# Editing a nanobody against a DUF222 domain-containing protein

The target was a DUF222 domain-containing protein from Actinomycetes, possibly a single domain of it: MSETPQTPETPETPVPEDQLADLDVDPALAAAVLEIEQHASEAGWDRPARLFALVDTAQLVAHEPALAKAMGLDASSEAGSLTAVEQDQLDPSQQLERVLETIAWPAQVTGCAAVVERLVLPPEADAELPEDPDEAAAYAREHPARQELRMVAGVTREGSRYCAMRFRSHDDDTKVVGGADLVPALLELLGATLTDDDQ

The starting binder was a 113-residue nanobody (VHH): DVQLVESGGGLVQPGGSLRLSCAASESIAGINLMAWYRQGPGEQRELVAVITRDGDAYYADSVKGRFTISRDNAKNMVYLLMSNLRPEDTAVYYCNRVFGFPWGQGTQVTVSS

The two are predicted to dock like this:
């Protein structure tokens, strides 16, 4: 009996060739996003938004040895991978969107990623939201049909995108949903931090 | 953008000590990696010390055992205590978040023999 049964092994069925064109996913970015998602799942829920720089692992080891040591990396670390270096952890008074407007990444930063938790309500509950933002937040927090999700979104300077998300109600590694454009508004904000003239 | 002001540099004899300070215009409590860098004449800026939000510190080999980085998140300050200074430590010293921009003006440290 294998202690690592591939559940779901049927989904490991080869993806049809025409669907591989739709999976134009940067493997390094996807791996980094999924690693961030896994690490965030170990920390649990009710955490502040977190921001990460994505850097070429080999370049980090070569050019920033003290930082690489802090990350547990050395010369044997995986070539061709991206390393996520945590930058910001926002308190509840900070809006991620405003923080992203102030970010200017130096050239050696290949991409960036963010972890954020959001409340979502079914459409019928949106019609009942109080107009006052504080009352709306309290209404959403106490709503019996509320859903909570944690999103991880990453982008690179080359334009690659990847997202992973899970619902608190289905907090299970096998229930993580991945895709290139799951959270387009967040992806756009992240991308803007990489395309601004920072020099 | 977080504005960073470095201070505490000066002229010191070999074997001497200095304490550099870095004042941030905004809270650094949420920033994990803060660092001190230095740049000698005609050289590339190099990282000399980095400190995590939790206070774990890491150093370039050239300064290990002589320099101590610390941070005070409540005061939005980062410090570099430099001991047993050598002429090769002569540089402009900068504070920044790792991968941060823009750079401050820096503070000059000159170790004269």
């Amino acid at each position: 009996m294998s202690e690592t049964p591939q559940t779901p092994e049927t989904p490991e069925t080869p993806v049809p060739e025409d669907q591989l064109a739709d999976l134009d996913v940067d493997p390094a970015l996807a791996a980094a996003v999924l690693e961030i998602e896994q690490h965030a799942s170990e920390a649990g829920w009710d955490r502040p938004a977190r921001l990460f720089a994505l850097v070429d692992t080999a370049q980090l080891v070569a050019h920033e040895p003290a930082l690489a040591k802090a990350m547990g990396l050395d010369a044997s670390s995986e070539a061709g991978s991206l390393t996520a270096v945590e930058q910001d952890q926002l308190d509840p008074s900070q809006q991620l969107e405003r923080v992203l407007e102030t970010i200017a990444w130096p050239a050696q930063v290949t991409g960036c990623a963010a972890v954020v938790e959001r409340l979502v309500l079914p459409p019928e509950a949106d019609a009942e939201l109080p107009e006052d933002p504080d009352e709306a937040a309290a209404y959403a927090r106490e709503h019996p049909a509320r859903q909570e999700l944690r999103m991880v979104a990453g982008v690179t300077r080359e334009g690659s995108r990847y997202c992973a998300m899970r619902f608190r109600s289905h907090d299970d590694d096998t229930k993580v949903v991945g895709g290139a454009d799951l959270v387009p508004a967040l992806l756009e904000l992240l991308g803007a931090t990489l395309t601004d003239d920072d020099q | 953008d977080v504005q960073l002001v470095e201070s505490g540099g000066g002229l010191v004899q070999p074997g001497g000590s200095l304490r550099l300070s870095c004042a941030a215009s905004e809270s650094i409590a949420g920033i994990n990696l803060m660092a001190w860098y230095r740049q000698g004449p005609g050289e590339q800026r190099e990282l000399v010390a980095v400190i995590t939000r939790d206070g774990d510190a890491y150093y370039a080999d050239s300064v290990k055992g002589r320099f101590t980085i610390s941070r005070d998140n409540a005061k939005n300050m980062v410090y570099l205590l430099m001991s047993n200074l050598r002429p090769e430590d002569t540089a402009v010293y900068y504070c920044n978040r790792v991968f941060g921009f823009p750079w401050g003006q820096g503070t000059q440290v000159t170790v004269s023999s």

Residues are numbered sequentially along each chain, not by an antibody scheme. All structures and binding outcomes here were computed, not measured.

The site combined a helix, strands and loops. In the starting model, the binder's Tyr58, in CDR2, lay against target helix residues Ala66, Lys69 and Ala70, with framework Lys64 near the like-charged Lys69. From CDR3, Arg97 formed a salt bridge with target Asp88, Val98 touched Leu67, and Phe101 touched Ala104. The binder's Phe99 sat in a largely nonpolar patch of target Ala53, Val55, Leu67, Val85, Gln108 and Val109.

Each design was built from, and compared with, the current lead, the best sequence up to that point.

## Ile31Lys/Tyr58Trp

Predicted binding with Ile31Lys/Tyr58Trp worsened sharply. In the current lead, CDR1 residue Ile31 grazed target Asp88, and Tyr58 rested on the helix. Lysine might have paired with that aspartate, and tryptophan offered a broader ring, but the variant could not be placed reliably on the target. No new contacts could be read, and both edits were dropped.

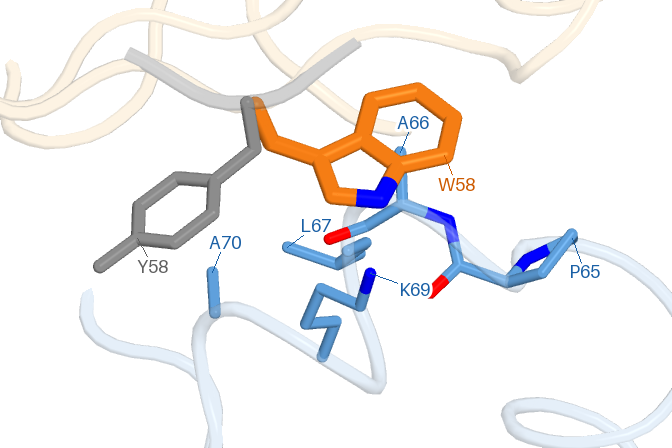
Tyr58Trp laid onto the earlier design's pose near target Ala66, Lys69 and Ala70, with the old side chain gray, the new one orange and target residues blue. Each close-up shows one of several predicted models, with close polar atoms joined by dashes; only those that persist from model to model count as bonds in the text.

## Phe99Ile/Phe101Tyr

Phe99Ile/Phe101Tyr lowered the binder's predicted affinity. Ile99 kept only target Val55 and Val85 from the phenylalanine's patch, and Tyr101 lost Ala104. The binder's Tyr58 also slipped off Ala66 and Lys69, while its Leu47 picked up Ala66. A short, branched side chain probably filled the patch less well than a ring, though either edit could have contributed. Neither was kept.

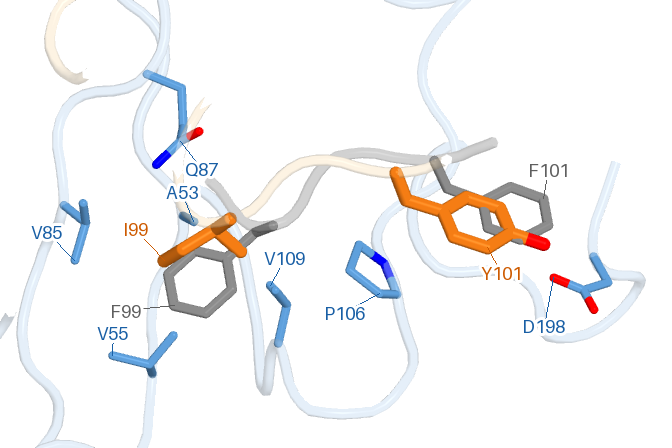
Phe99Ile/Phe101Tyr, with target residues including Ala53, Val55, Val85 and Val109.

## Gly30Ser/Tyr58Trp

The next change, Gly30Ser/Tyr58Trp, left the modelled hold on the target much looser. In CDR1, Ser30 brushed target Gln87 and Asp88 as glycine had, and now Gln89 too. Trp58 retained only Ala70 of the tyrosine's helix partners. Elsewhere, the binder's Phe101 left Ala104 and its Leu47 reached Leu67. Both designs containing Trp58 had fared badly, suggesting that the larger ring fitted poorly, but it was never tried alone. The current lead stayed.

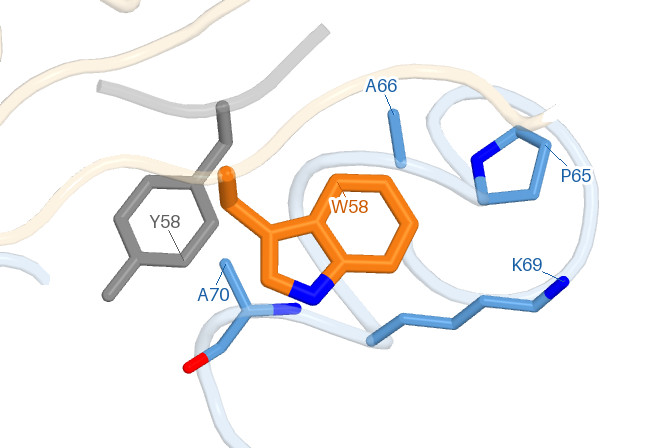
Tyr58Trp beside target Pro65, Ala66, Lys69 and Ala70.

## Thr52Leu

Thr52Leu was predicted to be affinity-enhancing. This CDR2 threonine had made no lasting contact, whereas leucine just reached target Ala70. A longer nonpolar side chain suits an alanine's methyl group, but so light a touch hardly explained the gain, especially as the binder's Phe101 lost Ala104. The design became the current lead, carrying Leu52 forward.

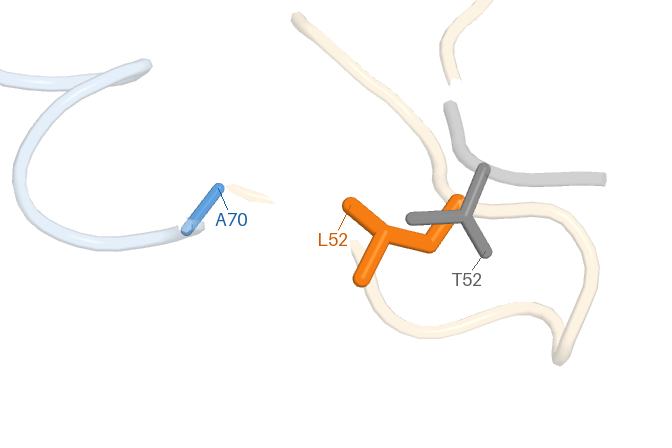
Thr52Leu beside target Ala70.

## Gly30Ser/Phe99Lys

The Gly30Ser/Phe99Lys variant was likely to bind far less avidly than the current lead. In that lead, Gly30 made a backbone-to-backbone hydrogen bond with target Gln89, and Phe99's patch extended to Trp105 and Pro106. The variant yielded no trustworthy binding pose. Burying a charge among nonpolar residues is costly, making Lys99 a plausible cause, although Ser30 had also appeared in an earlier setback. Both edits were discarded.

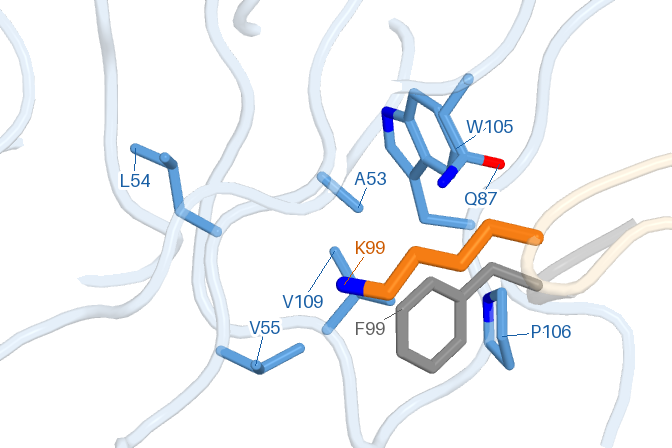
Phe99Lys laid onto the earlier design's pose, among target Ala53, Val55, Trp105, Pro106 and Val109.

## Gly30Asn/Phe101Ser

With Gly30Asn/Phe101Ser, computed binding improved. Asn30 preserved the backbone hydrogen bond to target Gln89, which requires no particular side chain. Position 101 had no steady partner before or after, and the binder's Phe99 lost Leu67. These contacts did not account for the improvement. Replacing an idle hydrophobic ring with a small polar group may have helped, but neither edit was isolated. Both joined Leu52 in the current lead.

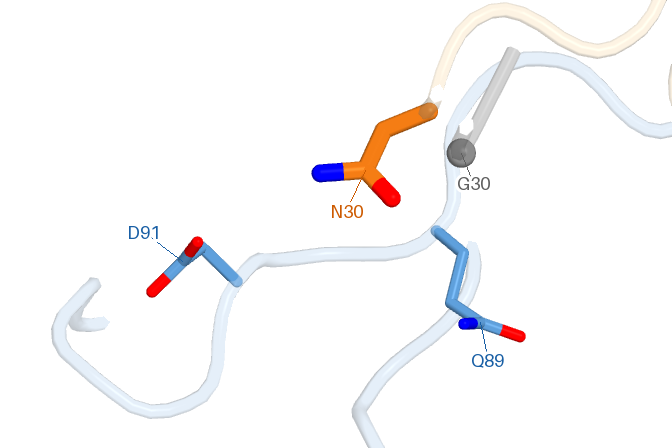
Gly30Asn near target Gln89 and Asp91.

## Val50Ser/Tyr58Ile

Val50Ser/Tyr58Ile greatly reduced predicted affinity. Val50, in CDR2, had skimmed target Ala66 and Ala70, and serine lost both. Ile58 kept Ala70 but exchanged the tyrosine's Lys69 contact for Ala66 and Leu67. The binder's Arg53 gained Gln89, while its Val98 lost Leu67 and Phe99 lost Pro106. New contacts on the helix may thus have come at the expense of CDR3's fit. The edits were set aside.

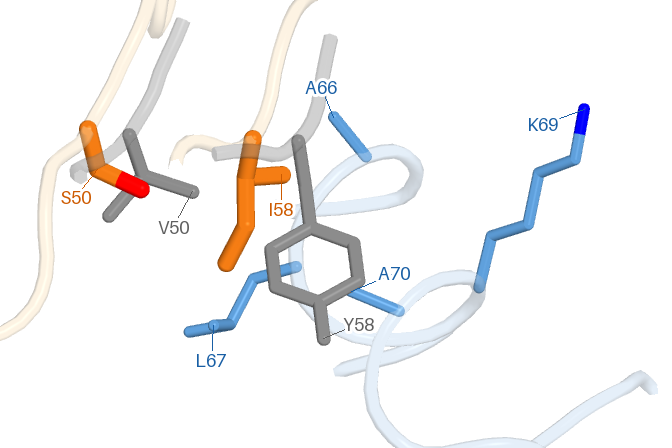
Val50Ser/Tyr58Ile facing target Ala66, Leu67, Lys69 and Ala70.

## Asn30Gln/Tyr58Met

After Asn30Gln/Tyr58Met, the binder's modelled grip was far weaker. Gln30 kept the backbone hydrogen bond to target Gln89, and Met58 lay against Lys69 and Ala70 just as tyrosine had. Both new side chains were more flexible, which can raise the cost of settling into an interface, but the contacts themselves offered no explanation. The current lead was unchanged.

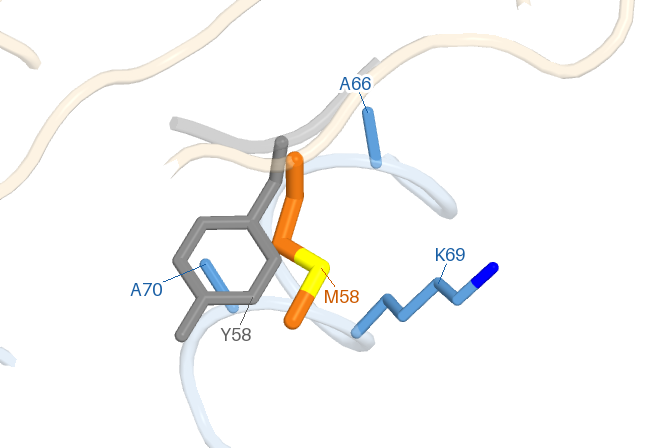
Tyr58Met beside target Ala66, Lys69 and Ala70.

## Tyr58Gly/Gly100Arg

Tyr58Gly/Gly100Arg came out as affinity-enhancing in the predictions. Gly58 gave up the ring's packing on target Lys69 and Ala70, only grazing Ala66 and Ala70. In CDR3, glycine at position 100 had lacked a stable contact, but Arg100 formed a salt bridge with target Asp88 and lay against Ile103 and Trp105. Arginine suits such a spot, offering a charged tip for the carboxylate and a long stem for nonpolar neighbours.

Target Leu67 also lost the binder's Val98 but gained Leu33, Val50 and Phe99. Removing the tyrosine may have let the helix settle differently, though the credit could not be divided between the edits. Both entered the current lead.

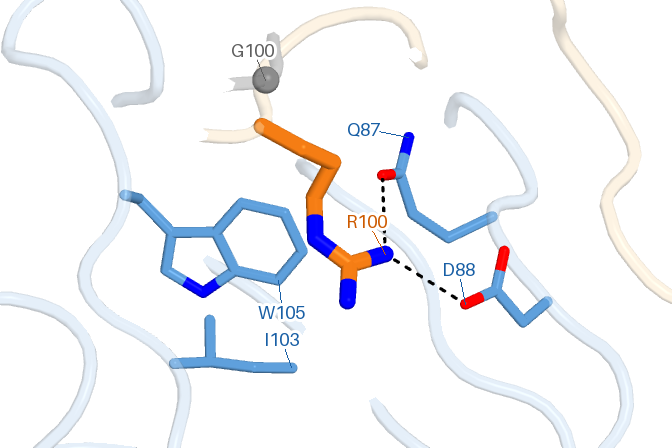
Gly100Arg with target Gln87, Asp88, Ile103 and Trp105.

## Leu52Val/Ala57Phe

The Leu52Val/Ala57Phe variant was expected to bind about as well as the current lead. Val52 brushed target Ala70 as leucine had. Nearby in CDR2, Phe57 added only a faint touch on Lys69 to the alanine's equally faint one on Ala70. The binder's Val98 regained Leu67, and its Lys64 moved away from Lys69. The added ring apparently found little to bury at this edge of the site, and neither edit was adopted.

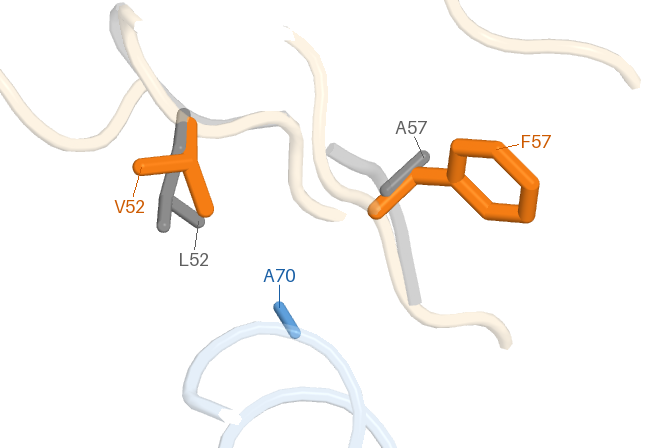
Leu52Val/Ala57Phe near target Ala70.

## Ile31Leu/Arg97Pro

Predicted binding with Ile31Leu/Arg97Pro held roughly steady. Leu31 grazed target Gln87 and Asp88 just like isoleucine, while Pro97 gave up the salt bridge to Asp88. Meanwhile, the binder's Asp61 paired with target Lys69, and its Lys64 drew away from that like charge. These shifts may have offset the loss, or Arg100 may have sufficed as a partner for Asp88. The current lead kept Ile31 and Arg97.

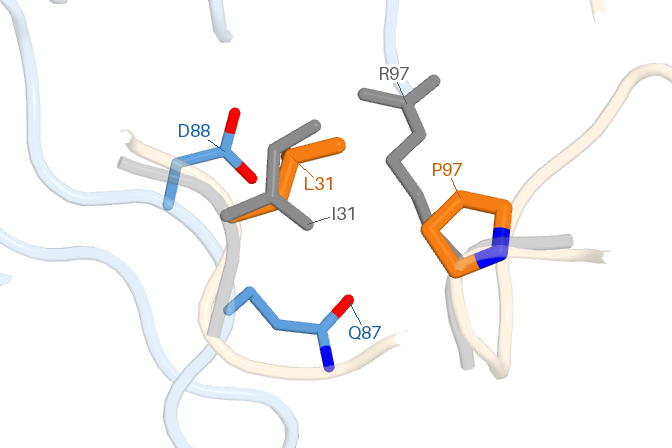
Ile31Leu/Arg97Pro beside target Gln87 and Asp88.

## Phe99Met

On its own, Phe99Met cut predicted affinity steeply. Methionine still reached target Ala53, Val55, Gln108 and Val109, but lost Leu67, Val85, Trp105 and Pro106. The binder's Leu33 also left Leu67, and new contacts from Val98 to Leu67 and Asp61 to Lys69 did not compensate. This single edit suggested that hydrophobicity was not enough: the patch seemed to need a broad, rigid ring to span it. Phe99 stayed.

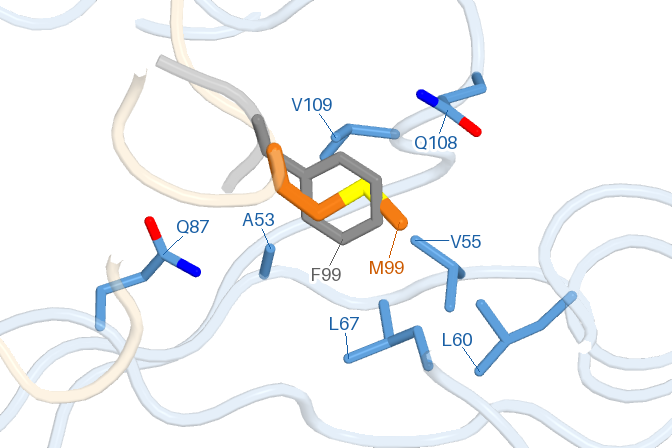
Phe99Met among target Ala53, Val55, Leu67, Gln108 and Val109.

## Val50Ile/Gly58Asp

Val50Ile/Gly58Asp loosened the computed hold considerably. Val50 had sat against target Leu67, yet the larger isoleucine only skimmed it. Asp58 pressed on Ala70, which glycine had merely grazed, and formed no salt bridge with nearby Lys69. The binder's Leu33 lost Leu67, and Phe99 lost Ala53 and Trp105. Added bulk, or a charge against a nonpolar face, may have disturbed the fit as far as CDR3. Both edits were rejected.

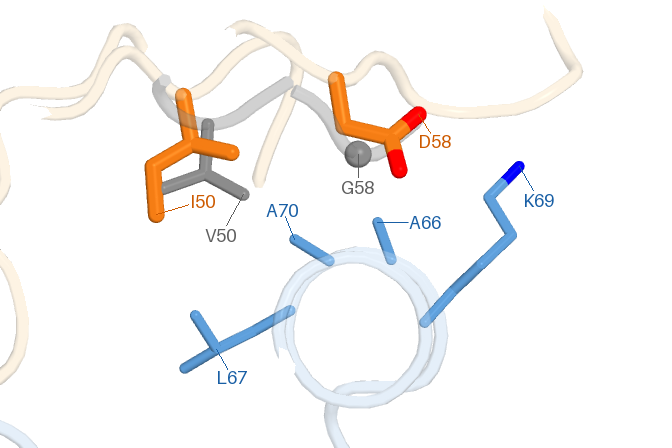
Val50Ile/Gly58Asp facing target Ala66, Leu67, Lys69 and Ala70.

## Arg53Leu/Phe99Met

Arg53Leu/Phe99Met was predicted to be strongly affinity-reducing. The binder's Arg53, in CDR2, had formed a salt bridge with target Glu86, and leucine found no partner. Met99 again covered only part of the phenylalanine's patch. In CDR1, Asn30 lost its packing on Gln89 and Asn32 its hydrogen bond to the Glu86 backbone. CDR3 gained contacts with Leu67, Gln87 and Ala104, to no avail. Because Met99 alone had caused a large drop, the cost of removing Arg53 remained unknown. Neither edit was retained.

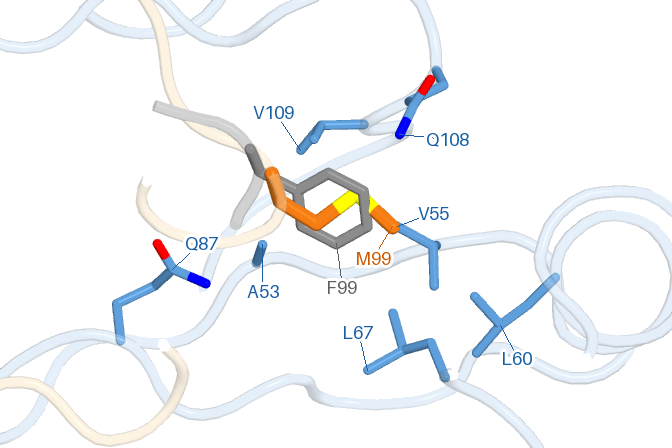
Phe99Met with target Ala53, Val55, Leu67, Gln108 and Val109.

## Leu52Ile

The Leu52Ile variant was likely to bind about as avidly as the current lead. Isoleucine sat more fully against target Ala70 than leucine had, and the binder's Asp61 paired with Lys69. The extra contacts brought no clear benefit, consistent with a peripheral position that tolerates several aliphatic shapes. Leu52 was kept.

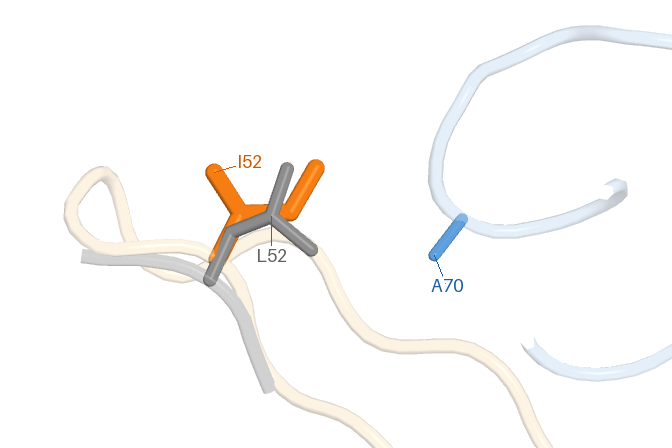
Leu52Ile beside target Ala70.

## Ile31Leu/Val98Gly

With Ile31Leu/Val98Gly, predicted binding deteriorated badly. Ile31 had lightly touched target Gln87 and Asp88, and Val98 had done the same with Leu67 and Gln87. No dependable pose emerged for the variant. Leu31 had been tolerated alongside Pro97, so suspicion fell on Gly98, which may have made CDR3 too flexible next to Phe99. That remained an inference, and both edits were dropped.

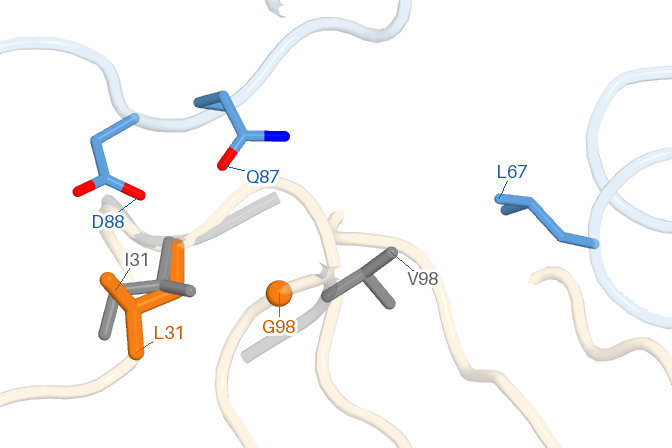
Ile31Leu/Val98Gly laid onto the earlier design's pose, near target Leu67, Gln87 and Asp88.

## The best design and what the target favors

The best design carried Gly30Asn/Thr52Leu/Tyr58Gly/Gly100Arg/Phe101Ser. It was predicted to bind far better than the starting nanobody, and its interface was modelled with confidence.

Final sequence: DVQLVESGGGLVQPGGSLRLSCAASESIANINLMAWYRQGPGEQRELVAVILRDGDAGYADSVKGRFTISRDNAKNMVYLLMSNLRPEDTAVYYCNRVFRSPWGQGTQVTVSS

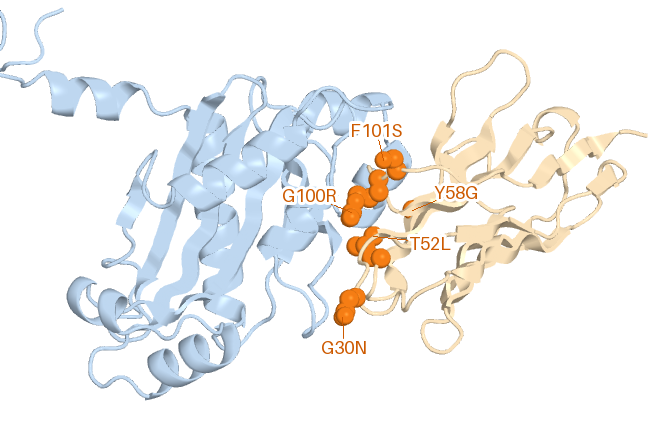
The whole final complex, with the target pale blue, the binder pale orange and side chains that differ from the start as orange spheres.

Above all, the predictions favor phenylalanine at binder position 99, spanning the target patch that includes Val55, Leu67, Val85, Trp105 and Val109. Methionine alone was much worse, and designs with isoleucine or lysine also fell back. Neighbouring Val98 is best kept rather than reduced to glycine.

Along the target's acidic strand, the models favor positive partners: binder Arg100 for Asp88, with added packing on Ile103 and Trp105, and Arg53 for Glu86. Arg97 also paired with Asp88 but appeared replaceable. In CDR1, Asn30 and Asn32 supplied hydrogen bonds to the target backbone at Gln89, Glu86 and Gln87.

Against the helix, the predictions favor modest nonpolar side chains, with binder Leu33 and Val50 on target Leu67 and an aliphatic residue at position 52 near Ala70. Glycine at 58 worked alongside Arg100, whereas designs with tryptophan, isoleucine, methionine or aspartate there fared much worse, always with a second edit present. Position 101 did not need its ring. The main things to avoid are a charge or a less space-filling side chain in the Phe99 patch, and helix-facing edits that disturb its fit.